# Reading an Antibody Interface on a Small Helical Domain

An exposed tryptophan on a helix is the most distinctive feature of this site: a broad, greasy aromatic surface with an arginine and a cysteine close by and acidic residues further out. It belongs to a DUF4248 domain-containing protein from Bacteria, and the binder is an antibody Fv. The questions below ask how substitutions in the binder change the fit.

Target sequence: MEDFINRSYTKKELGLMYFPESMPRTAVNHLMSWIRRCQPLWDELQEMGYEKTCKSFTPKQVKAIIDNLGEPGY

Starting binder, heavy chain (HC) and light chain (LC): VH: QVQLPESGPRLVKPSETLSLTCSVSGESISTKRLFWTWIRQHPGKGLEWIGNINARGYTYYSPSLKTRLTISIDTSKNQFYLRLNSATAADTAVYYCARIVWGAGSPGSLVPGMDVWGQGTTVTVSS VL: DIVMTQSPLSLPVTPGEPASISCRSSQSDDDDDDDAFLDWYLQKPGQSPQLLIYLASNRVSGVPDRFSGSGSGTYFTLKISRVEAEDVGVYYCMQDLQQLKTFGQGTKVEIK

Folding the sequences together gives this model.
Amino acid sequence: MEDFINRSYTKKELGLMYFPESMPRTAVNHLMSWIRRCQPLWDELQEMGYEKTCKSFTPKQVKAIIDNLGEPGY
Amino acid sequence: QVQLPESGPRLVKPSETLSLTCSVSGESISTKRLFWTWIRQHPGKGLEWIGNINARGYTYYSPSLKTRLTISIDTSKNQFYLRLNSATAADTAVYYCARIVWGAGSPGSLVPGMDVWGQGTTVTVSS
Amino acid sequence: DIVMTQSPLSLPVTPGEPASISCRSSQSDDDDDDDAFLDWYLQKPGQSPQLLIYLASNRVSGVPDRFSGSGSGTYFTLKISRVEAEDVGVYYCMQDLQQLKTFGQGTKVEIK
Repeated sequence: MEDFINRSYTKKELGLMYFPESMPRTAVNHLMSWIRRCQPLWDELQEMGYEKTCKSFTPKQVKAIIDNLGEPGY
Repeated sequence: QVQLPESGPRLVKPSETLSLTCSVSGESISTKRLFWTWIRQHPGKGLEWIGNINARGYTYYSPSLKTRLTISIDTSKNQFYLRLNSATAADTAVYYCARIVWGAGSPGSLVPGMDVWGQGTTVTVSS
Repeated sequence: DIVMTQSPLSLPVTPGEPASISCRSSQSDDDDDDDAFLDWYLQKPGQSPQLLIYLASNRVSGVPDRFSGSGSGTYFTLKISRVEAEDVGVYYCMQDLQQLKTFGQGTKVEIK
């Protein structure tokens, strides 16, 4: 596996990294469900300015996701 | 093999504090992706969720118990705890601790439910 | 407040026959993602509960394929295609909604 790079990712990019066998929309839905159900992560993202209409996560948001969910397997 | 034995006094007097310990073995309690959970089951009744805690001390409590409830964690002892103040006979139950895995990894490896349970310990609140 | 209603509460079955248990939530998840964080647990006599199904339809490793879960929104079903004697016990659904975990009342499955 290549090392995970902490940068901005789209929801589709990151979703597919966590759920690579899903269709892109399904992968995003799974990722968001996991994020919302992890209250410490969800609270952090909202404090960092997460909006439901955003298509991308900032590098700070990506780090919060990785710290709480672990690095994606791909 | 992750194991979650519960321990603590089996008899609690009314108005006193019900206190239990869950000792975690086979895994570090400090993993961010894990939540540690208390559940109880009243005699002849169903399961009732009490609350969760993670290694950073983030807690989430059942609204019905929140005013009397404290869940805490000691990562150096690999243990987490339940304190329920002002106990009444209604708190008589079997108390379980459980693990929730919350995190991604390889596809298909996620199990977001309470996948490991303790054996349970009976606590009676009686004078 | 979230209420999870199971039906039936008592389910006597003949071995080899199918069984079906329903679970209805008073409230659905309010996010757009459609994932149902709905679990099914079995508590066999004298044992701790064990997780059977997570995310409404996924069997935990080692759970026989005669168990299947389905449903979305506010209505979920657990089916046992052919009940065996080892399947007796109390079945609970549990919904995880906004970090609040709510169990159904339980369905006692027993052999006729």

Numbering runs sequentially along each chain. Binder residues carry HC or LC; residues without a prefix are the target's. All structures here are modelled, and every verdict is a computed judgement of the interface, with no experiment behind it.

The tryptophan is Trp34. In the starting design, HC Trp102 lies against it and against Arg37 and Cys38, while HC Leu110, HC Pro112 and LC Phe37 also touch Trp34. Around this core, HC Lys32 forms a salt bridge with Asp67, and LC Asp29 and LC Asp31 pair with Arg37 and Arg36. HC Phe35 and HC Tyr58 cover Pro40. This is the first working design; a substitution is kept only if its design is predicted to improve on the current one.

## HC Trp102→Gln / HC Ala104→Asp

Problem: Both substitutions sit in CDR-H3, facing the greasy part of the site. Quick sanity check: gain, loss, or wash?

Solution: Loss, and a large one, by prediction. HC Trp102 packed on Trp34, Arg37 and Cys38, and its side chain hydrogen-bonded to the backbone of Trp34. HC Ala104 touched Tyr18 and shared a backbone hydrogen bond with Leu69. The variant's placement is too uncertain to read new contacts. Two polar side chains probably suit this nonpolar surface poorly, but the pair cannot be separated. The starting binder remains the working design.

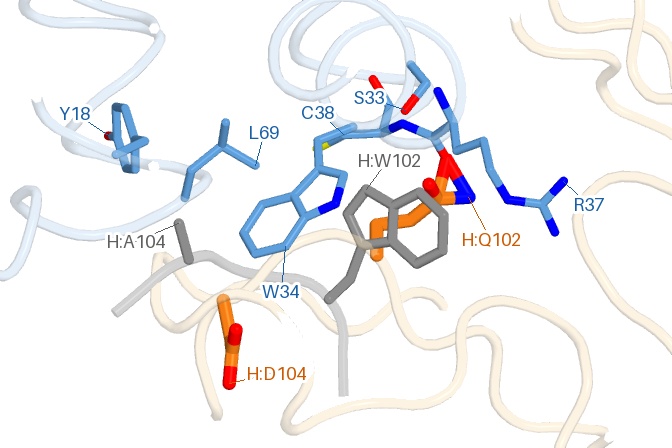
Close-up of HC Trp102→Gln and HC Ala104→Asp, with the old side chains gray, the new ones orange and target residues including Trp34, Arg37 and Leu69 blue. Here and below, any dashes link polar atoms that lie close in one sampled model; the text goes by what most predictions agree on, which may be fewer bonds.

## HC Lys32→Ser / LC Asp31→Gln

Problem: One substitution is in CDR-H1 and one in CDR-L1, and each removes a charge that pairs with the target. Is this variant predicted to bind the target more strongly?

Solution: Yes, it is predicted to bind more strongly. That is surprising from the contacts: HC Lys32 gives up its salt bridge with Asp67, leaving HC Ser32 only grazing that residue, and LC Gln31 no longer holds Arg36. The one listed gain is HC Ala104 touching Gly70, too little to explain the result. Neither salt bridge seems essential, though the two were lost together. Both substitutions enter the working design.

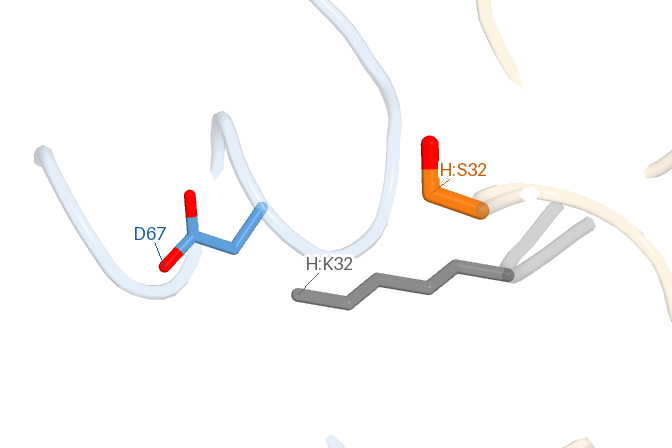
Close-up of HC Lys32→Ser beside Asp67.

## HC Ala104→Pro

Problem: CDR-H3 now changes at a single position, one small nonpolar residue for a bulkier one. Does the substitution favour binding or disfavour it?

Solution: It favours binding, by a large predicted margin. HC Ala104 had a backbone hydrogen bond with Leu69 and contact with Gly70. HC Pro104 instead rests against Tyr18, Phe19, Trp34 and Leu69. Backbone hydrogen bonds also appear from HC Arg33 to Asp67, HC Gly105 to Leu69 and HC Ser106 to Glu71, while HC Leu110 leaves Tyr18 and Phe19, and HC Arg56 loses a hydrogen bond to Asn68. The likely reason is that proline offers more nonpolar surface to a nonpolar patch. It joins the working design.

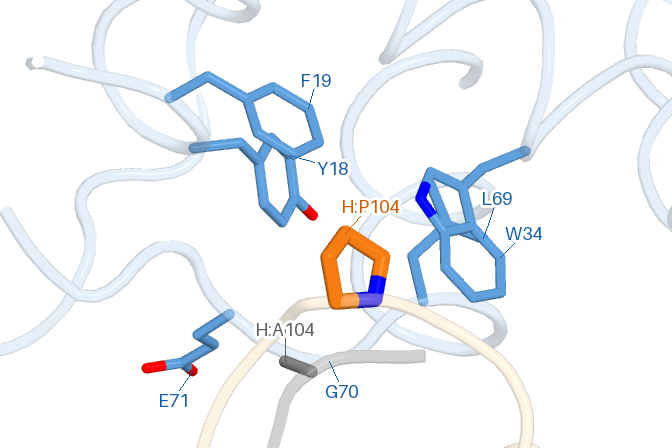
Close-up of HC Ala104→Pro, with Tyr18, Phe19, Trp34, Leu69, Gly70 and Glu71.

## LC Asp34→Gly

Problem: This CDR-L1 residue lies within a run of aspartates, at the fringe of Arg37. Characterise the binding outcome.

Solution: Impaired binding, predicted to be plainly weaker. LC Asp34 made only slight contact with Arg37, and LC Gly34 makes no lasting contact at all. Losing a negative charge near an arginine may contribute, but so faint a contact explains little. The working design keeps LC Asp34.

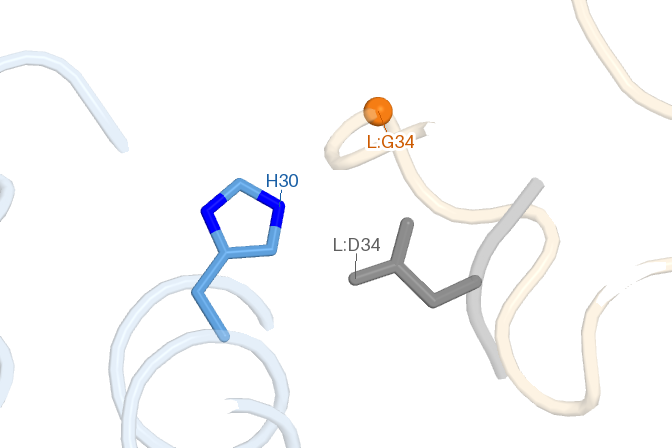
Close-up of LC Asp34→Gly near His30, with the old binder laid onto the new pose.

## HC Tyr58→Arg

Problem: In CDR-H2, HC Tyr58 covers Pro40, with Glu44 and Glu47 nearby. Rank the variant against the working design: which binds the target more strongly?

Solution: Neither; the two are predicted to be about equivalent. HC Tyr58 packs on Pro40. HC Arg58 keeps that contact, adds packing on Glu44 and forms salt bridges with Glu44 and Glu47. Opposite charges make these pairings sensible, yet they bring no predicted advantage, perhaps because they only offset the loss of the aromatic ring. The working design stays with tyrosine.

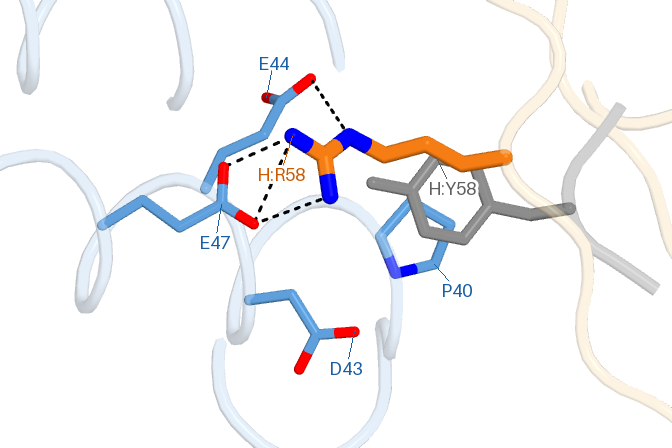
Close-up of HC Tyr58→Arg, with Pro40, Asp43, Glu44 and Glu47.

## HC Trp102→Arg / HC Ser106→Ile

Problem: Two CDR-H3 positions change: the tryptophan over Trp34, and a serine beside Glu71. Gain, loss, or wash?

Solution: A large loss, as modelled. HC Trp102 still made its contacts with Trp34, Arg37 and Cys38. HC Ser106 packed on Glu71 and bonded to its backbone through both its own backbone and its side chain. The new complex is not modelled with enough confidence to show what replaces them. Arginine would bring positive charge close to Arg37, a plausible cause, but HC Ile106 may share the blame. Neither substitution is kept.

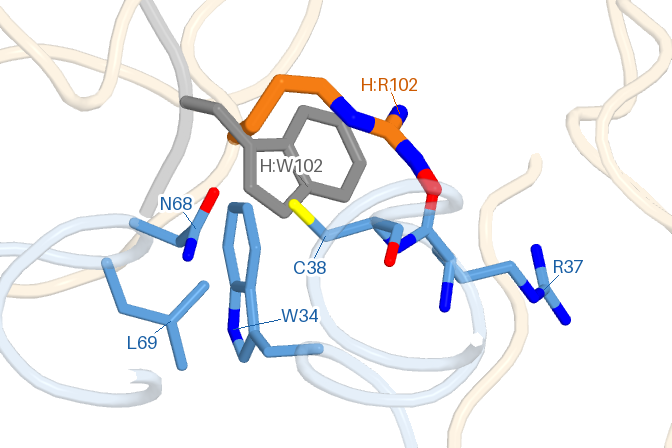
Close-up of HC Trp102→Arg, with Trp34, Arg37, Cys38, Asn68 and Leu69.

## HC Ser32→Gln / HC Gly103→Val

Problem: A CDR-H1 serine against Asp67 and a CDR-H3 glycine at the edge of Trp34 and Leu69 both become larger. Is the variant predicted to bind the target more strongly?

Solution: No, it is expected to bind far more weakly. HC Ser32 packed on Asp67, and HC Gly103 made slight contact with Trp34 and Leu69. No reliable arrangement emerges for the variant, so its contacts cannot be compared. Crowding from the added bulk is possible, at either position or both. The working design is unchanged.

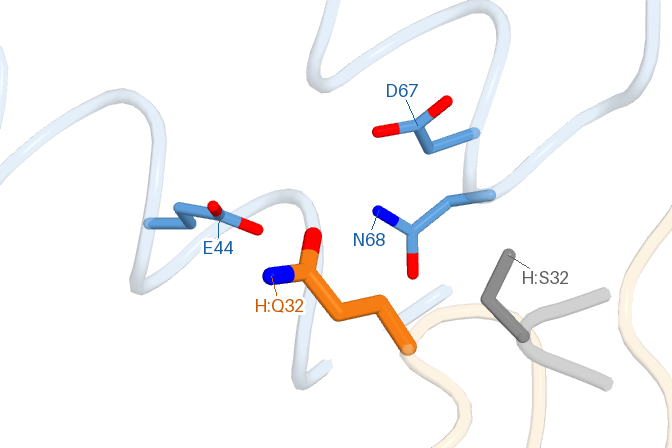
Close-up of HC Ser32→Gln, with Glu44, Asp67 and Asn68.

## HC Phe35→Ile / HC Gly103→Thr / LC Asp29→Glu / LC Leu97→Glu

Problem: Four loops change at once: CDR-H1, CDR-H3, CDR-L1 and CDR-L3. Do these substitutions favour binding or disfavour it?

Solution: They disfavour it, with a large predicted drop. Beforehand, HC Phe35 packed on Cys38 and Pro40, LC Asp29 held a salt bridge with Arg37, and HC Gly103 and LC Leu97 touched the target only lightly. The model does not settle on a trustworthy pose afterwards. Isoleucine lacks the aromatic ring of HC Phe35, which may matter, but nothing here isolates one substitution from the other three. All four are dropped.

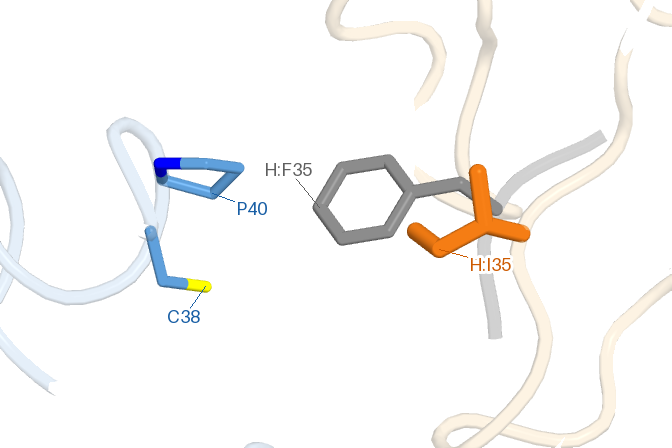
Close-up of HC Phe35→Ile near Cys38 and Pro40, with the variant laid onto the earlier design's pose.

## HC Asn54→His / HC Pro107→Arg / LC Asp35→Pro / LC Phe37→Trp

Problem: The substitutions fall in CDR-H2, CDR-H3 and, twice, CDR-L1. Characterise the binding outcome.

Solution: Improved binding, by prediction. HC His54 packs on Pro40, which HC Asn54 merely brushed. HC Pro107 had no stable contact; HC Arg107 packs on Glu71, forms a salt bridge and a backbone hydrogen bond with it, and reaches the backbone of Glu2 with its side chain. LC Pro35 gains contact with His30, while LC Trp37 keeps the contacts of LC Phe37 with Trp34 and Arg37. HC Ser32 also reaches Asn68, and the HC Ser106 side chain switches its hydrogen bond from the backbone of Glu71 to that of Gly73. In exchange, LC Gln99 loses hydrogen bonds to Arg36 and Gln39. The charge match at Glu71 is the clearest new feature, but credit belongs to the group. All four are carried forward.

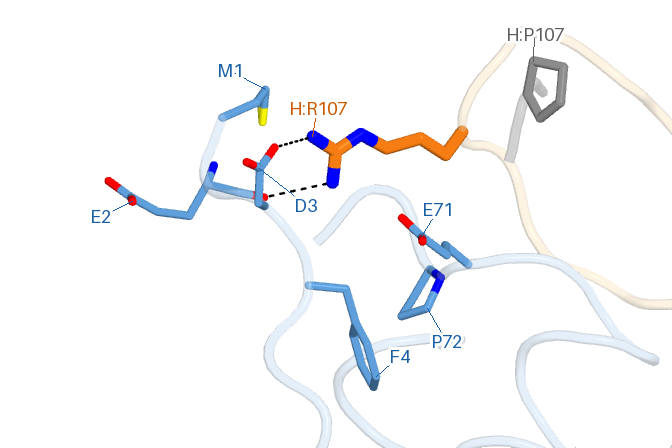
Close-up of HC Pro107→Arg, with Met1, Glu2, Asp3, Phe4, Glu71 and Pro72.

## HC Gly105→Arg

Problem: HC Gly105, in CDR-H3, meets Leu69 through a backbone hydrogen bond. Rank the variant against the working design: which binds the target more strongly?

Solution: The working design is predicted to bind far more strongly. HC Arg105 loses the hydrogen bond with Leu69 and finds no stable contact. HC Arg33 loses its backbone bond with Asp67, and HC Ser32 trades its packing on Asp67 and Asn68 for a side-chain hydrogen bond to the backbone of Asp67. New packing by HC Tyr60 on Gln39 and HC Leu110 on Phe19 does not compensate. A long side chain probably does not fit where glycine had none. Glycine stays.

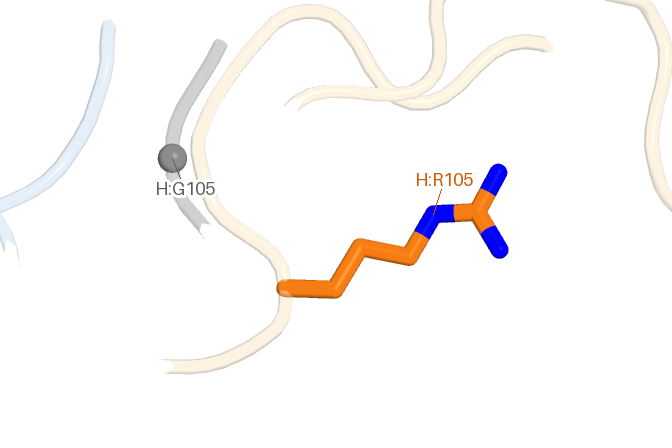
Close-up of HC Gly105→Arg, with the old binder laid onto the new pose and no target residue close enough to be drawn.

## HC Arg33→Ser

Problem: HC Arg33, in CDR-H1, spans the stretch from Asp67 to Gly70. Gain, loss, or wash?

Solution: A plain loss, by prediction. HC Arg33 packed on Asn68, Leu69 and Gly70, with a backbone hydrogen bond to Asp67 and a side-chain one to the backbone of Leu69. HC Ser33 keeps only Asn68. Nearby, HC Ser106 lets go of Gly73, and HC Arg107 loses its hydrogen bonds to Glu2 and Glu71. Serine is probably too short to cover the same stretch. Arginine remains in the working design.

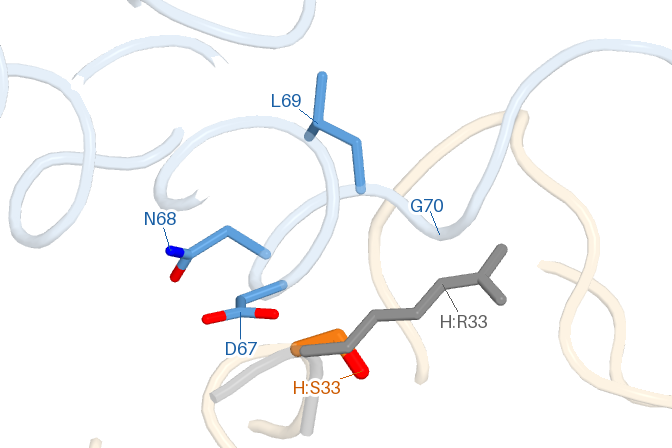
Close-up of HC Arg33→Ser, with Asp67, Asn68, Leu69 and Gly70.

## HC Ser106→Lys / HC Pro112→Arg

Problem: Two CDR-H3 positions, one near Glu71 and Gly73 and one against Trp34, each gain a positive charge. Is the variant predicted to bind the target more strongly?

Solution: No, it is predicted to bind more weakly. HC Lys106 keeps the backbone hydrogen bond with Glu71 but loses the side-chain bond to the backbone of Gly73. HC Arg112 still packs on Trp34, as proline did. The wider change is at HC Arg107, which loses its hydrogen bonds to Glu2 and Glu71 and its packing on Glu71. Repulsion between the new lysine and HC Arg107 may play a part, though the pair is not separated. Both substitutions are set aside.

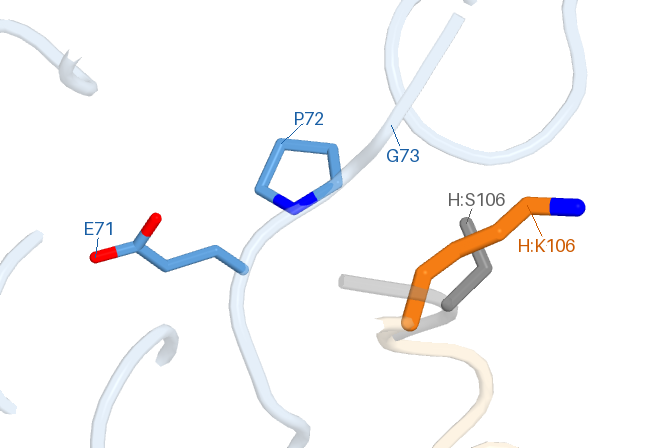
Close-up of HC Ser106→Lys, with Glu71, Pro72 and Gly73.

## HC Arg33→Ser / HC Gly105→Ile

Problem: The CDR-H1 serine returns, now with a bulky nonpolar residue at HC Gly105 in CDR-H3. Does the pair favour binding or disfavour it?

Solution: It disfavours binding, with a large predicted loss. HC Ser33 again retains only Asn68 from the contacts of HC Arg33. HC Ile105 packs on Tyr18 but gives up the backbone hydrogen bond with Leu69. HC Ser32 also loses its packing on Asp67 and Asn68, and HC Ser106 its backbone bond with Glu71. Serine alone gave a smaller loss, so HC Ile105 probably adds harm, perhaps through its bulk. The working design stands.

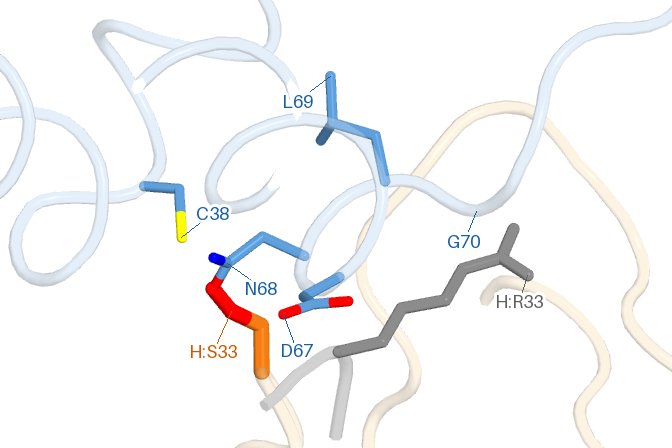
Close-up of HC Arg33→Ser, with Cys38, Asp67, Asn68, Leu69 and Gly70.

## HC Arg56→Tyr / HC Pro112→Val

Problem: HC Arg56, in CDR-H2, reaches Pro40 and Glu44; HC Pro112, in CDR-H3, lies on Trp34. Characterise the binding outcome.

Solution: Strongly impaired binding, as predicted. HC Arg56 formed a salt bridge with Glu44 and a side-chain hydrogen bond to the backbone of Pro40; HC Tyr56 only packs on Pro40. HC Val112 still touches Trp34. Elsewhere, HC Arg33 loses its backbone bond with Asp67, and HC Ser32 swaps packing on Asp67 and Asn68 for a hydrogen bond to the backbone of Asp67. Tyrosine carries no charge to pair with Glu44, a likely contributor, but the two substitutions were made together. Neither is retained.

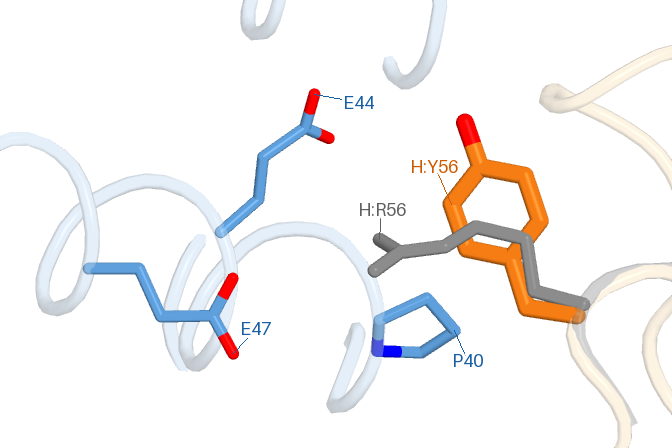
Close-up of HC Arg56→Tyr, with Pro40, Glu44 and Glu47.

## HC Ser106→Val

Problem: HC Ser106 in CDR-H3 changes alone, from a small polar residue to a nonpolar one. Rank the variant against the working design: which binds the target more strongly?

Solution: Neither; they are predicted to be roughly equal. HC Ser106 made a backbone hydrogen bond with Glu71 and a side-chain one to the backbone of Gly73. HC Val106 has neither and only skims Glu71. HC Arg107 also loses its backbone bond with Glu71, and HC Ser32 its contact with Asn68. The contacts suggest a loss that the prediction does not show, so these hydrogen bonds may be dispensable. With no gain, serine is kept.

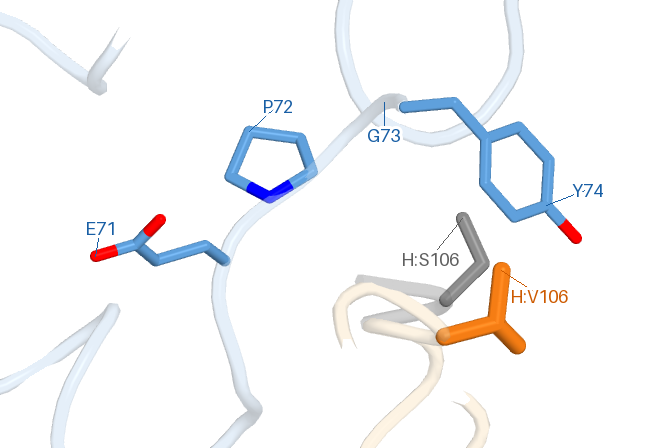
Close-up of HC Ser106→Val, with Glu71, Pro72, Gly73 and Tyr74.

## HC Arg33→His / HC Tyr60→Lys / HC Gly103→Met / LC Asp29→Tyr

Problem: These substitutions touch CDR-H1, CDR-H2, CDR-H3 and CDR-L1. Gain, loss, or wash?

Solution: A loss, by prediction. HC His33 keeps only the packing on Asn68. HC Lys60 drops the slight contact that HC Tyr60 had with Gln39 and Pro40. HC Met103 gains packing on Leu69 and Gly70, but HC Gly105 loses its backbone bond with Leu69, and HC Ser106 loses its hydrogen bonds to Glu71 and Gly73. LC Tyr29 cannot replace the salt bridge of LC Asp29 with Arg37, although LC Asp96 now forms one. Histidine is shorter than arginine, which may explain the lost reach, but the four effects are mixed. None is carried forward.

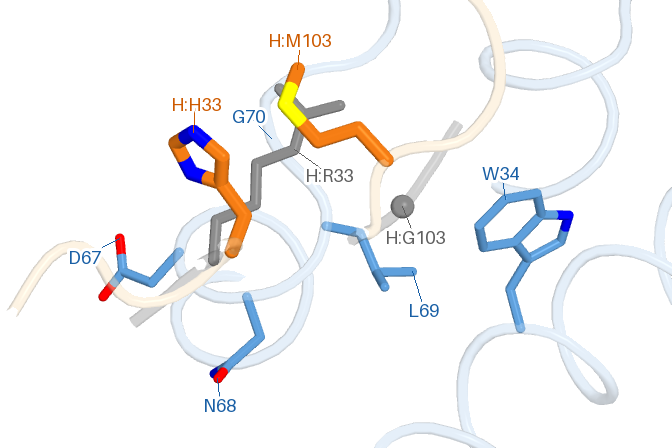
Close-up of HC Arg33→His and HC Gly103→Met, with Trp34, Asp67, Asn68, Leu69 and Gly70.

## HC Tyr58→Ile

Problem: HC Tyr58 in CDR-H2 now packs on Gln39, Pro40 and Asp43 and hydrogen-bonds to Asp43. Is the isoleucine variant predicted to bind the target more strongly?

Solution: No, it is predicted to be comparable. HC Ile58 keeps the packing on Gln39 and Pro40 but loses Asp43 altogether. HC Arg56 gains a salt bridge with Glu47, which may offset that loss. The working design keeps tyrosine.

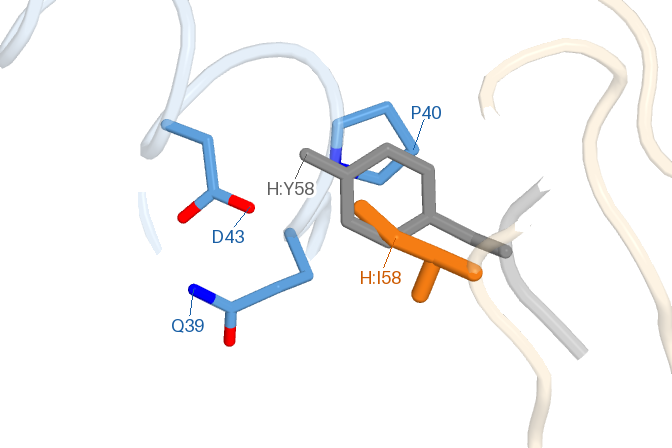
Close-up of HC Tyr58→Ile, with Gln39, Pro40 and Asp43.

## The best design

The overall best is the working design that combines HC Lys32→Ser / HC Asn54→His / HC Ala104→Pro / HC Pro107→Arg with LC Asp31→Gln / LC Asp35→Pro / LC Phe37→Trp. It is predicted to bind far more strongly than the starting binder.

Final binder: VH: QVQLPESGPRLVKPSETLSLTCSVSGESISTSRLFWTWIRQHPGKGLEWIGNIHARGYTYYSPSLKTRLTISIDTSKNQFYLRLNSATAADTAVYYCARIVWGPGSRGSLVPGMDVWGQGTTVTVSS VL: DIVMTQSPLSLPVTPGEPASISCRSSQSDDQDDDPAWLDWYLQKPGQSPQLLIYLASNRVSGVPDRFSGSGSGTYFTLKISRVEAEDVGVYYCMQDLQQLKTFGQGTKVEIK

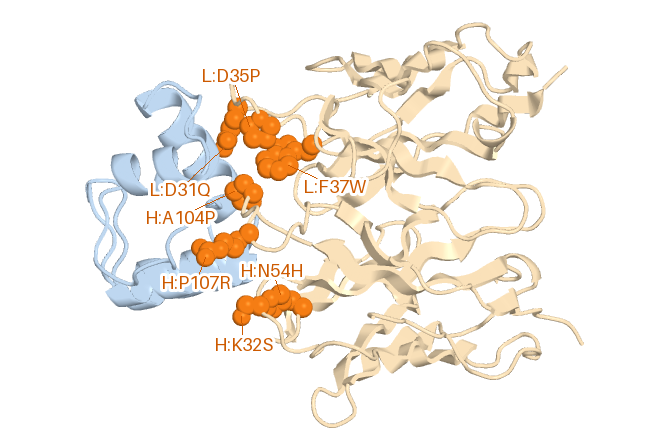
The whole final complex, with the target pale blue, the binder pale orange and the side chains that differ from the start shown as orange spheres.

## What this target wants from a binder

The predictions favour a nonpolar CDR-H3 centred on Trp34. The clearest single lesson is proline at HC 104, against Tyr18, Phe19, Trp34 and Leu69. Tryptophan at HC 102 looks worth keeping: glutamine and arginine there both came with large losses, though never alone.

Next to these, HC 105 favours glycine. Arginine alone was strongly unfavourable, and isoleucine fared badly alongside HC Ser33. HC 33 favours arginine, since serine alone weakened the prediction and histidine appeared only in a losing group. At HC 103, valine, threonine and methionine all appeared in losing groups, so glycine is the cautious choice.

Charge helps selectively. Arginine at HC 56 suits Glu44, and arginine at HC 107 suits Glu71, but both were tested only with other changes. LC Asp34 is better kept than cut to glycine, for reasons the contacts leave unclear. LC Asp29 pairs with Arg37, but its own importance remains open. Salt bridges are not automatically valuable: losing those of HC Lys32 and LC Asp31 together accompanied a gain.

Some positions are forgiving. HC 58 accepts tyrosine, arginine or isoleucine about equally, and HC 106 tolerates valine, while its lysine and isoleucine variants were tested only in losing pairs. What the predictions advise against most clearly is adding a long side chain at HC 105 or shortening HC Arg33; polar or charged replacements for HC Trp102 also look risky.